The target is a STAS/SEC14 domain-containing protein from Myxococcus.

Target sequence: MVRMWTFGDSKVWLESPDIVRLVNVGPFDVKLIHDLAGVAAELRETHPTLYLINDSRRTSSITSEARRILSETPEVMPFAGTVIFGASFSLRTMANMMGRASMLLGRTRGAPFGMVDTEDQARAWVADLRAQTQAVSRAP

Starting minibinder sequence: NEEITRQLEVLLGEAETLAAMAIAISKDPNIAALTPGERDDFIEFNDELIALLRVALRRRRAAAARQ

Structure prediction before any mutation:
Amino acid sequence: MVRMWTFGDSKVWLESPDIVRLVNVGPFDVKLIHDLAGVAAELRETHPTLYLINDSRRTSSITSEARRILSETPEVMPFAGTVIFGASFSLRTMANMMGRASMLLGRTRGAPFGMVDTEDQARAWVADLRAQTQAVSRAP
Amino acid sequence: NEEITRQLEVLLGEAETLAAMAIAISKDPNIAALTPGERDDFIEFNDELIALLRVALRRRRAAAARQ
Repeated sequence: MVRMWTFGDSKVWLESPDIVRLVNVGPFDVKLIHDLAGVAAELRETHPTLYLINDSRRTSSITSEARRILSETPEVMPFAGTVIFGASFSLRTMANMMGRASMLLGRTRGAPFGMVDTEDQARAWVADLRAQTQAVSRAP
Repeated sequence: NEEITRQLEVLLGEAETLAAMAIAISKDPNIAALTPGERDDFIEFNDELIALLRVALRRRRAAAARQ
């Protein structure tokens, strides 16, 4: 029924048609970035637009090199939007401050990023982004 | 512009405050707000961000002085 990739203690699967689900257990590190990019590359052959929902309830950190990659070359994460839910105080603070620093320093912006409390909120976040994208592409 | 510089100063102050808080929490064995791994990563992150922001602010202030 559901194809699942396992990377260490983390799990990834497709919720058709366009949501990649991640349960990130342990650190969000460079290896996971590459693993997610590989999953997305495979799926984009038949799913041109993908969103990431990251269950971050068991995520311990974002490693230093992963933070550098996400801030300097965010396009390595090939998602039209990324939302995390259930992140710890430290993880939420890191992500928030990374994003603020990147914006203020004029770095290349990645796709939209959100942080919410629950899975249902994450789904709503993706639905809102999907609707915004459709509204923009209808503009003359 | 001056607004970006001001917001960078605010972010620097926040990073400095959070780093000081994490260090203070780590020295009290009766406060377990963060796991050891979370604490170490958070301190490292804030130190890296503080260094980055100080460099950026120094460059912006120097550029403003040359106008």

All structures and binding effects described here are computed predictions rather than measurements.

Q: In what direction, if any, is the binder substitution F45I predicted to move binding to the target?

A: Downward, and by a long way. In the starting design, F45 on the binder's third helix rests against the target's R67, M94, M97 and M98. With isoleucine there, the binder cannot be placed reliably on the target. Methionines mould well around aromatic rings, and a shorter, branched side chain probably cannot fill the same space. The starting design remains the running best.

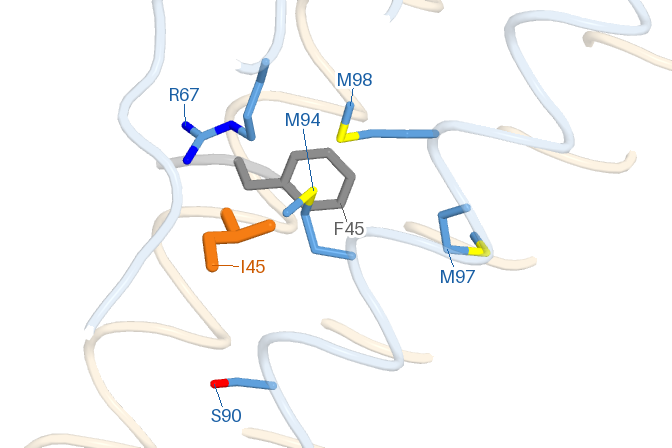
F45I, with the old side chain in gray, the new one in orange and target residues R67, S90, M94, M97 and M98 in blue. Only one of the repeated predictions is pictured each time, with dashes for its possible hydrogen bonds; the description keeps to bonds found in a majority of the models.

Q: What is the expected affinity change for the L8Q variant?

A: A large decrease. L8, on the binder's first helix, lies against the target's L104 and L105, and the glutamine variant has no dependable bound structure. A polar amide is likely a poor partner for two leucine side chains, which offer it no hydrogen bonds in exchange for the water it sheds.

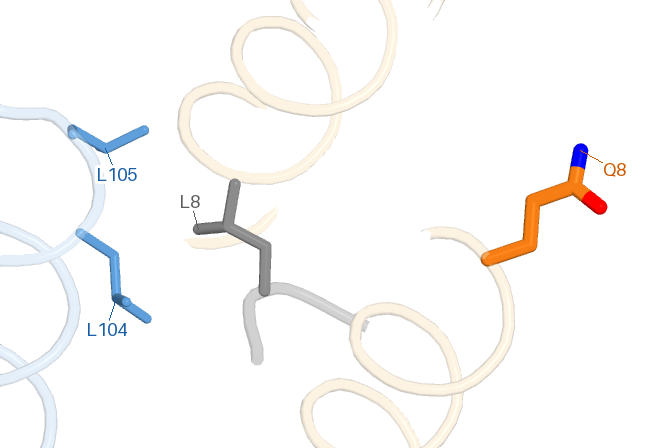
L8Q, laid onto the earlier design's pose, beside target residues L104 and L105.

Q: Could you say whether, after A15L and F45R together, the binder is predicted to attach better than before?

A: No, far less well. The binder's A15, on the first helix, only grazes the target's M97, whereas F45 sits among three target methionines. After both substitutions, the binding arrangement is uncertain. Putting a charge into that greasy patch is a plausible cause, though the larger residue at 15 may also contribute.

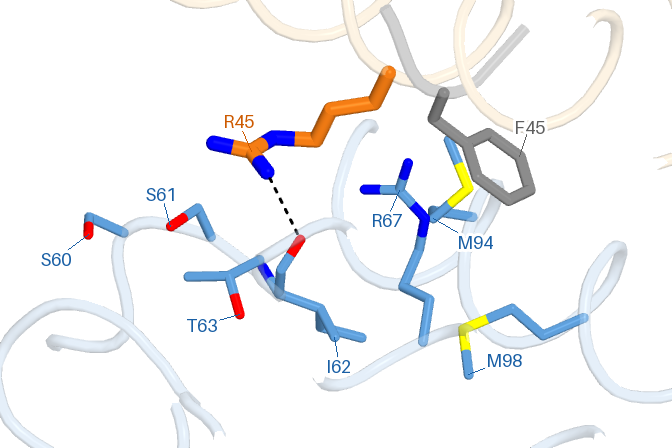
F45R among target residues including S61, I62, R67, M94 and M98.

Q: Which tag fits the predicted binding of the variant with L8Y and E38Q: better, worse or tie?

A: Tie. The binder's Y8 keeps the packing against the target's L104 and L105 and adds a hydrogen bond to the L104 backbone. On the binder's third helix, E38 skims the target's S60, S88 and S90, while Q38 skims only S60. Elsewhere, binder N30 gains contact with target F89, and binder D41 loses its hydrogen bond to target S61. These gains and losses may cancel, and neither substitution is carried forward.

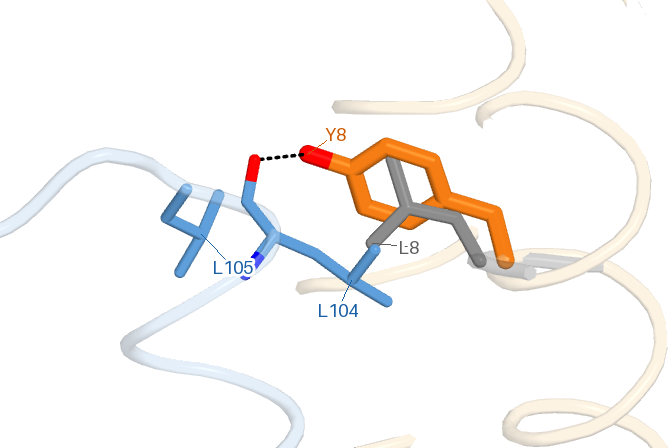
L8Y next to target residues L104 and L105.

Q: In your opinion, does A15Y push the binder's predicted affinity up or down?

A: Down, sharply. The binder's alanine makes only glancing contact with the target's M97, yet tyrosine leaves no trustworthy model of the complex. A residue that touches little can still matter because it is small, and here a bulky ring probably holds the two surfaces apart.

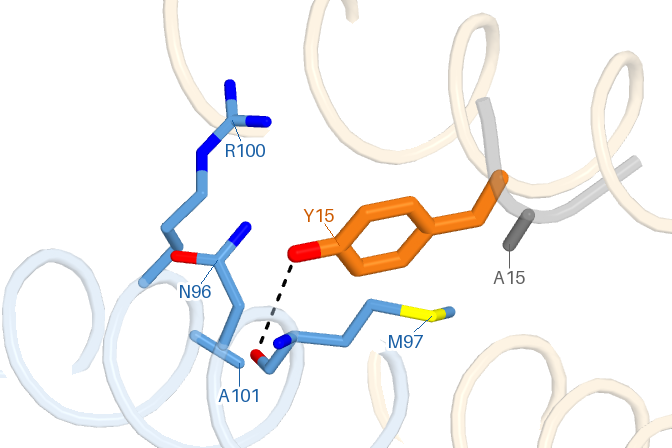
A15Y with target residues N96, M97, R100 and A101.

Q: Could you check whether F42V with F45Y gives the target a stronger predicted partner than the running best?

A: No, a much weaker one. F42, on the binder's third helix, covers the target's S90, T93 and M94, next to the patch held by F45. The variant finds no convincing placement. Valine removes much of one aromatic surface and tyrosine adds a hydroxyl to the other, so either lost packing or a buried polar group could be responsible.

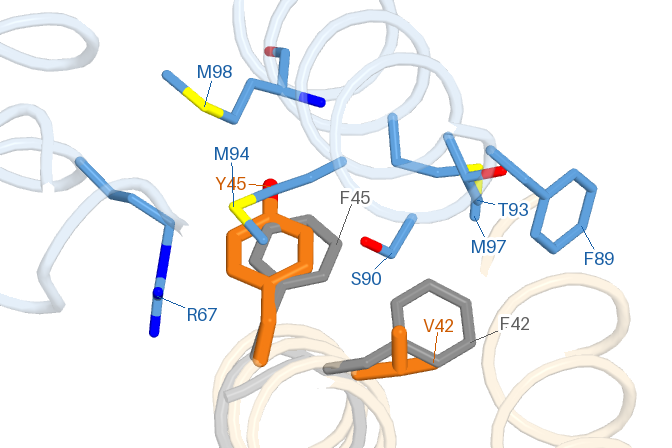
F42V and F45Y facing target residues R67, F89, S90, T93, M94, M97 and M98.

Q: In what direction, if any, would L8S and D41S together move the modelled binding?

A: Steeply downward. In the running best, binder L8 meets the target's L104 and L105, and D41 on the third helix both touches and hydrogen-bonds to the target's S61. The contacts of the two serines cannot be predicted with confidence. The L8Q result suggests that a polar residue at 8 is costly, but this trial does not separate the two substitutions.

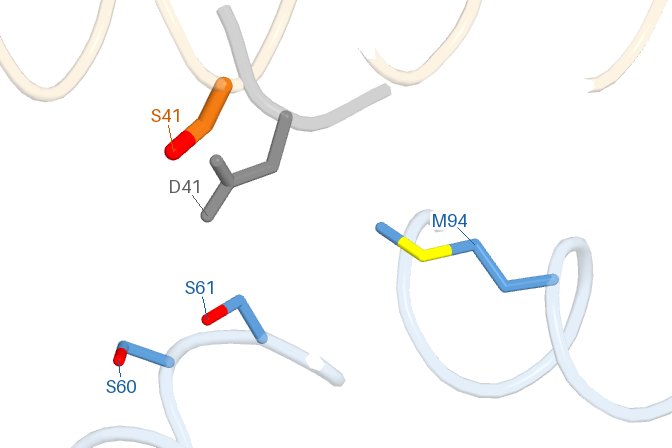
D41S, superimposed on the earlier design's pose, near target residues S60, S61 and M94.

Q: What affinity change is expected for the F45E variant?

A: A large decrease. Glutamate replaces the ring that lies on the target's R67 and methionines, and no reliable complex emerges. Pairing an acid with R67 might look attractive, but the rest of the site is largely nonpolar, and burying a carboxylate probably costs more than such a pair could repay.

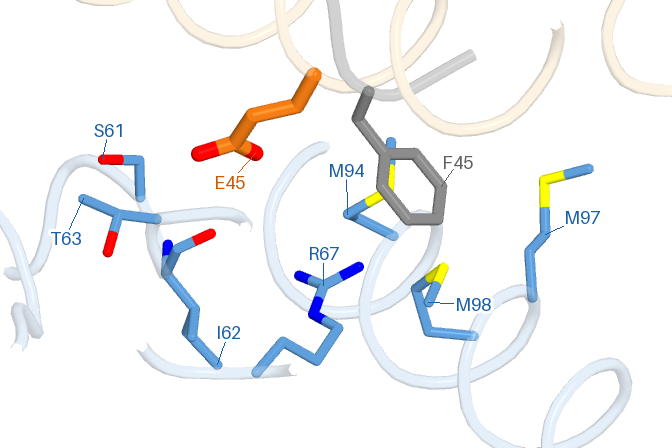
F45E with target residues including R67, M94, M97 and M98.

Q: Would you kindly say whether the binder is expected to attach better after E38F and F45L?

A: No, it is expected to attach far less well. The binder's E38 has only faint contacts with target serines, while F45 has extensive packing, and the variant's position on the target is unresolved. Leucine may fail to replace the flat ring just as isoleucine appears to, although E38F could share the blame. The running best is still the starting design.

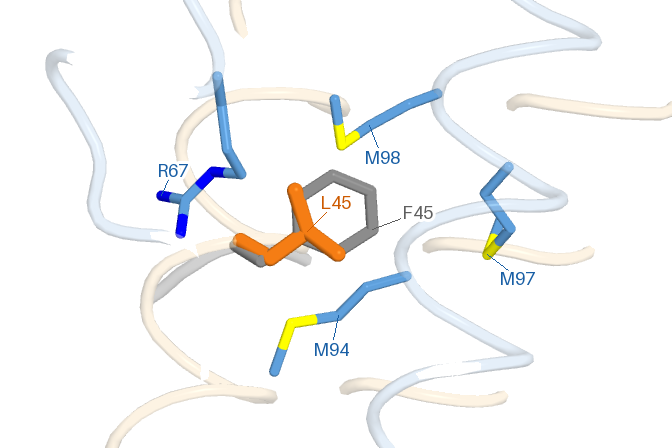
F45L against target residues R67, M94, M97 and M98.

Q: Better, worse or tie: how would you tag the predicted binding of the variant with A19R and D41N?

A: Better, by a wide margin. Position 19, on the binder's first helix, has no consistent contact with the target as either alanine or arginine. Binder N41 still leans on the target's S61, but the aspartate's hydrogen bond to S61 gives way to one with the backbone of target I62. Unlike aspartate, asparagine is neutral and can donate hydrogen bonds, which may suit this loop. An indirect effect of R19 cannot be excluded, so the credit belongs to the pair. Both substitutions enter the running best.

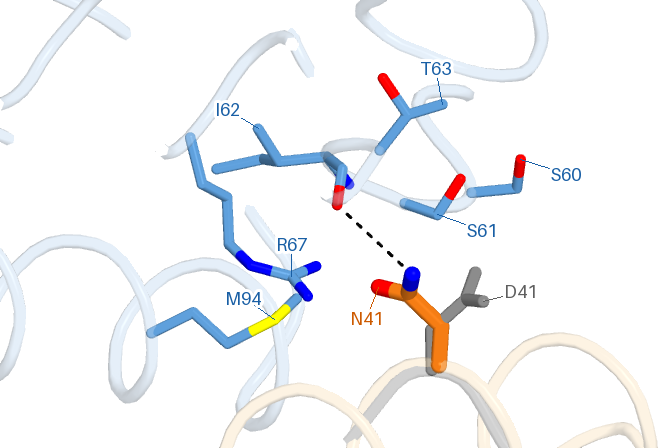
D41N beside target residues S60, S61, I62, T63, R67 and M94.

Q: What is your view: does E38H push the computed affinity up or down?

A: Down. The binder's E38 merely brushes the target's S60, whereas H38 settles against it and forms a hydrogen bond to its backbone. The contacts do not explain the decline, a reminder that an added hydrogen bond need not improve a design. E38 stays.

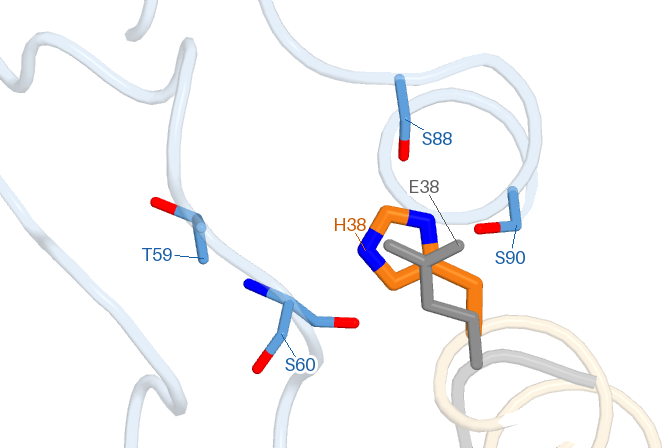
E38H near target residues T59, S60, S88 and S90.

Q: If you have time, could you check whether F42L is predicted to give the target a stronger partner than the running best?

A: No, a weaker one. The binder's F42 spans the target's S90, T93 and M94, while leucine reaches only S90. Binder L18 also loses its contact with target M97, and binder N41 its hydrogen bond to the target's I62 backbone. The ring seems both to cover its own patch and to help seat other parts of the interface, and it is retained.

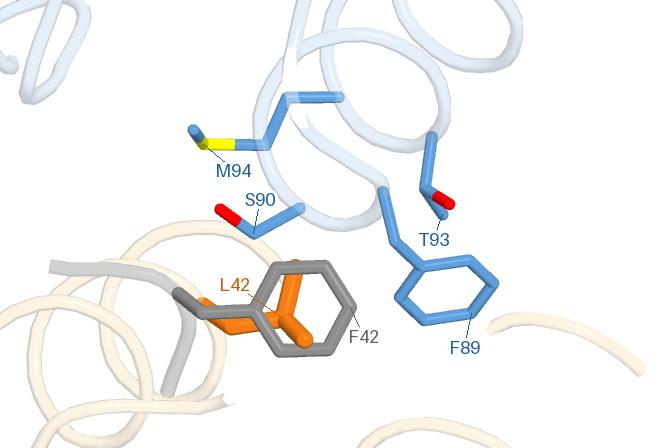
F42L with target residues F89, S90, T93 and M94.

Q: Which way, if at all, would L11P and A56I together move predicted binding?

A: Far downward. L11, on the binder's first helix, nestles against the target's M97, R100 and A101, while A56 on the third helix just reaches the target's L105. No credible bound arrangement is found for the variant. Proline lacks the backbone hydrogen that a helix needs and tends to kink it, making L11P the likelier cause, though neither substitution is tested alone.

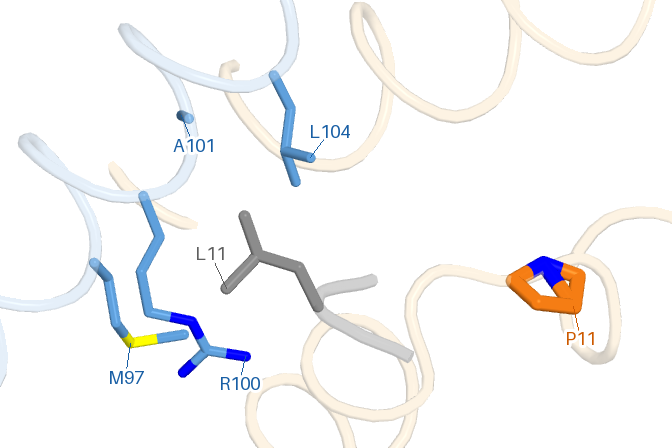
L11P, overlaid on the earlier design's pose, with target residues M97, R100, A101 and L104.

Q: What is the expected affinity change for the N46L variant?

A: An increase. Position 46, on the binder's third helix, makes only marginal contact with the target's M97 both before and after. The gains appear elsewhere, as binder L18 and N30 come to rest on target F89, and binder E38 on target S60. Leucine favors a helix more than asparagine does and may improve the binder's internal packing, so the benefit is plausibly indirect. N46L joins A19R and D41N in the running best.

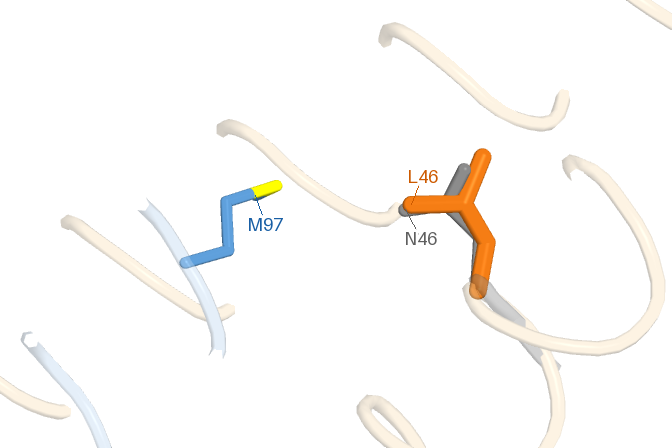
N46L beside target residue M97.

Q: Could you tell me whether, after A15I, the modelled binder attaches better than before?

A: No, it is predicted to attach less well. Isoleucine presses on the target's M97, which alanine only grazes, but binder L11 loses its own contact with that methionine. One contact thus replaces another. Taken with A15Y, this suggests that there is little spare room at position 15, and alanine is kept.

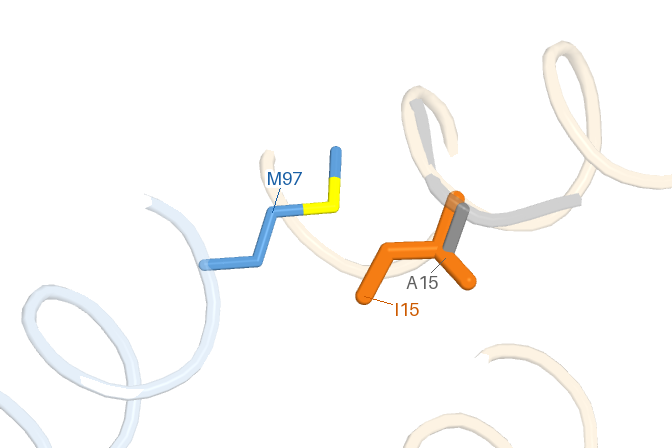
A15I next to target residue M97.

Q: How would you tag the N41S variant for predicted binding: better, worse or tie?

A: Tie. The binder's N41 contacts the target's S61 and hydrogen-bonds to the I62 backbone, while serine only skims the target's S61, R67 and M94. That hydrogen bond therefore looks dispensable in this design. The earlier gain from A19R with D41N may owe more to removing the negative charge at 41, or to the arginine. The running best keeps N41.

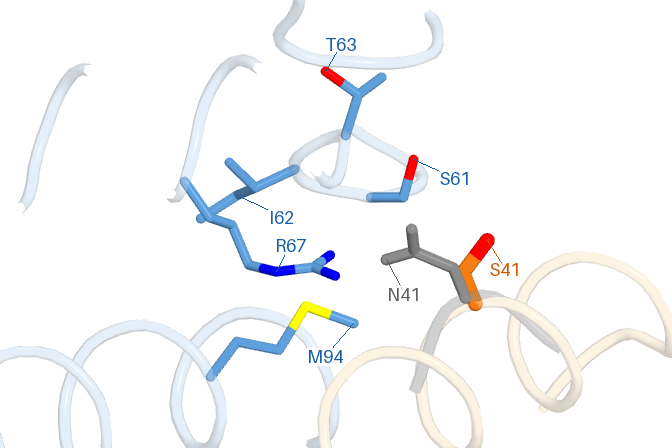
N41S with target residues S61, I62, T63, R67 and M94.

Q: Would you say that L52A pushes the expected affinity up or down?

A: Neither direction, it seems. L52, on the binder's third helix, touches the target's L105, and alanine has no lasting contact with the target. This hydrophobic contact apparently adds little, perhaps because it lies toward the edge of the interface. The substitution is not adopted.

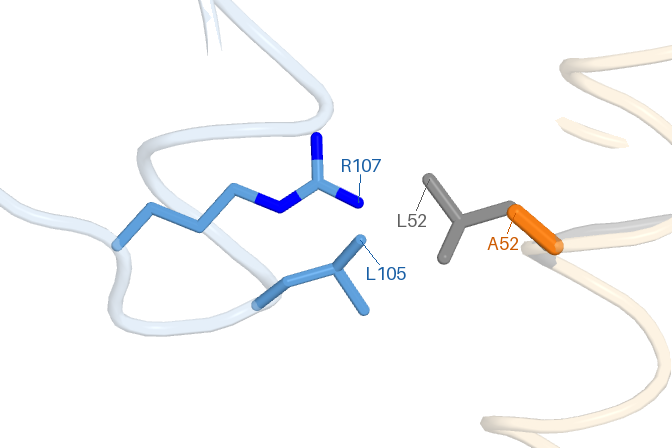
L52A near target residues L105 and R107.

Q: Could you check for me whether E48Y gives the target a stronger predicted partner than the running best?

A: No, a weaker one. E48, on the binder's third helix, forms a hydrogen bond with the target's S64 and a salt bridge with its R67. Tyrosine gives up both and makes only slight contact with the target's R107. This polar spot appears to favor a carboxylate over an uncharged ring, and E48 remains.

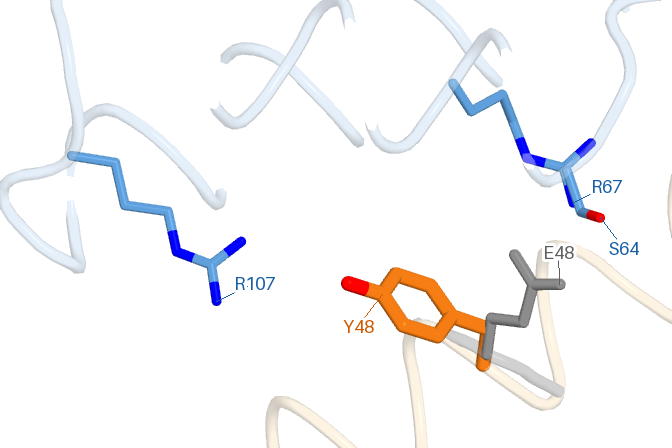
E48Y with target residues S64, R67 and R107.

Q: In what direction, if any, would I4S move the computed binding?

A: No direction; it stays about where it is. I4, near the beginning of the binder's first helix, lies against the target's L104, which serine scarcely reaches. Meanwhile, binder R60 gains a hydrogen bond to the L104 backbone. That bond may offset the lost packing, or the packing may matter little. The running best is unchanged.

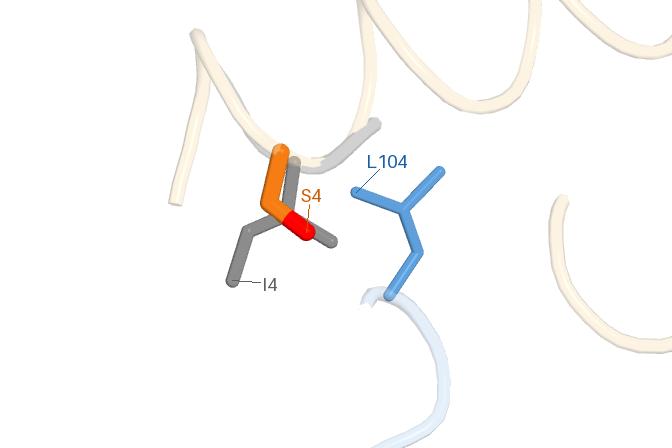
I4S beside target residue L104.

The best design overall carries A19R, D41N and N46L. Its predicted binding is far better than that of the starting design, and its interface is modelled with confidence.

Final binder sequence: NEEITRQLEVLLGEAETLRAMAIAISKDPNIAALTPGERDNFIEFLDELIALLRVALRRRRAAAARQ

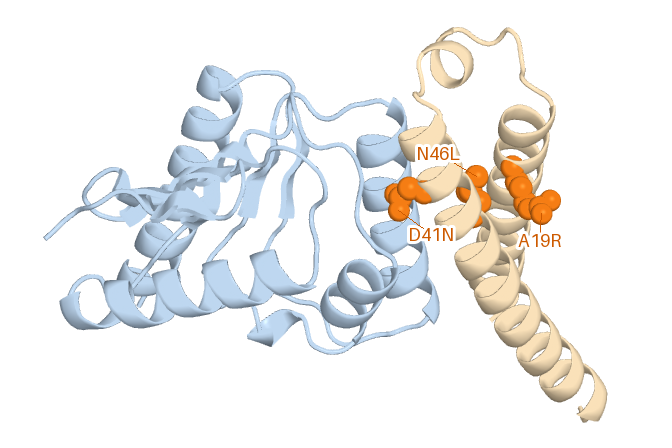
The whole final complex, with the target in pale blue, the binder in pale orange and the side chains from A19R, D41N and N46L as orange spheres.

The predictions favor a binder that covers the target's helical surface from F89 to L105 with well-fitted nonpolar side chains. Phenylalanine is preferred at binder position 45, against the target's R67, M94, M97 and M98, and at 42, against its F89, S90, T93 and M94. Every variant that replaces F45 fares far worse, although only isoleucine and glutamate are tested alone. On the binder's first helix, position 8 appears to need a large hydrophobic or aromatic side chain near target L104, leucine at 11 fits against target M97, R100 and A101, and position 15 does best as a small alanine.

Around this core, the predictions favor glutamate at binder position 48 for the target's S64 and R67. The final model also pairs binder E14 with target R100 and binder E44 with target R67, though no trial tests them. A neutral polar residue at 41, either asparagine or serine, does well in designs that carry R19, and leucine at 46 helps despite little direct contact. Binder positions 4 and 52 each tolerate a smaller side chain. The substitutions to avoid are those that remove either phenylalanine ring, put glutamine or probably serine at 8, add bulk at 15, place histidine at 38 or trade the acid at 48 for tyrosine, and most likely any that put proline within the first helix.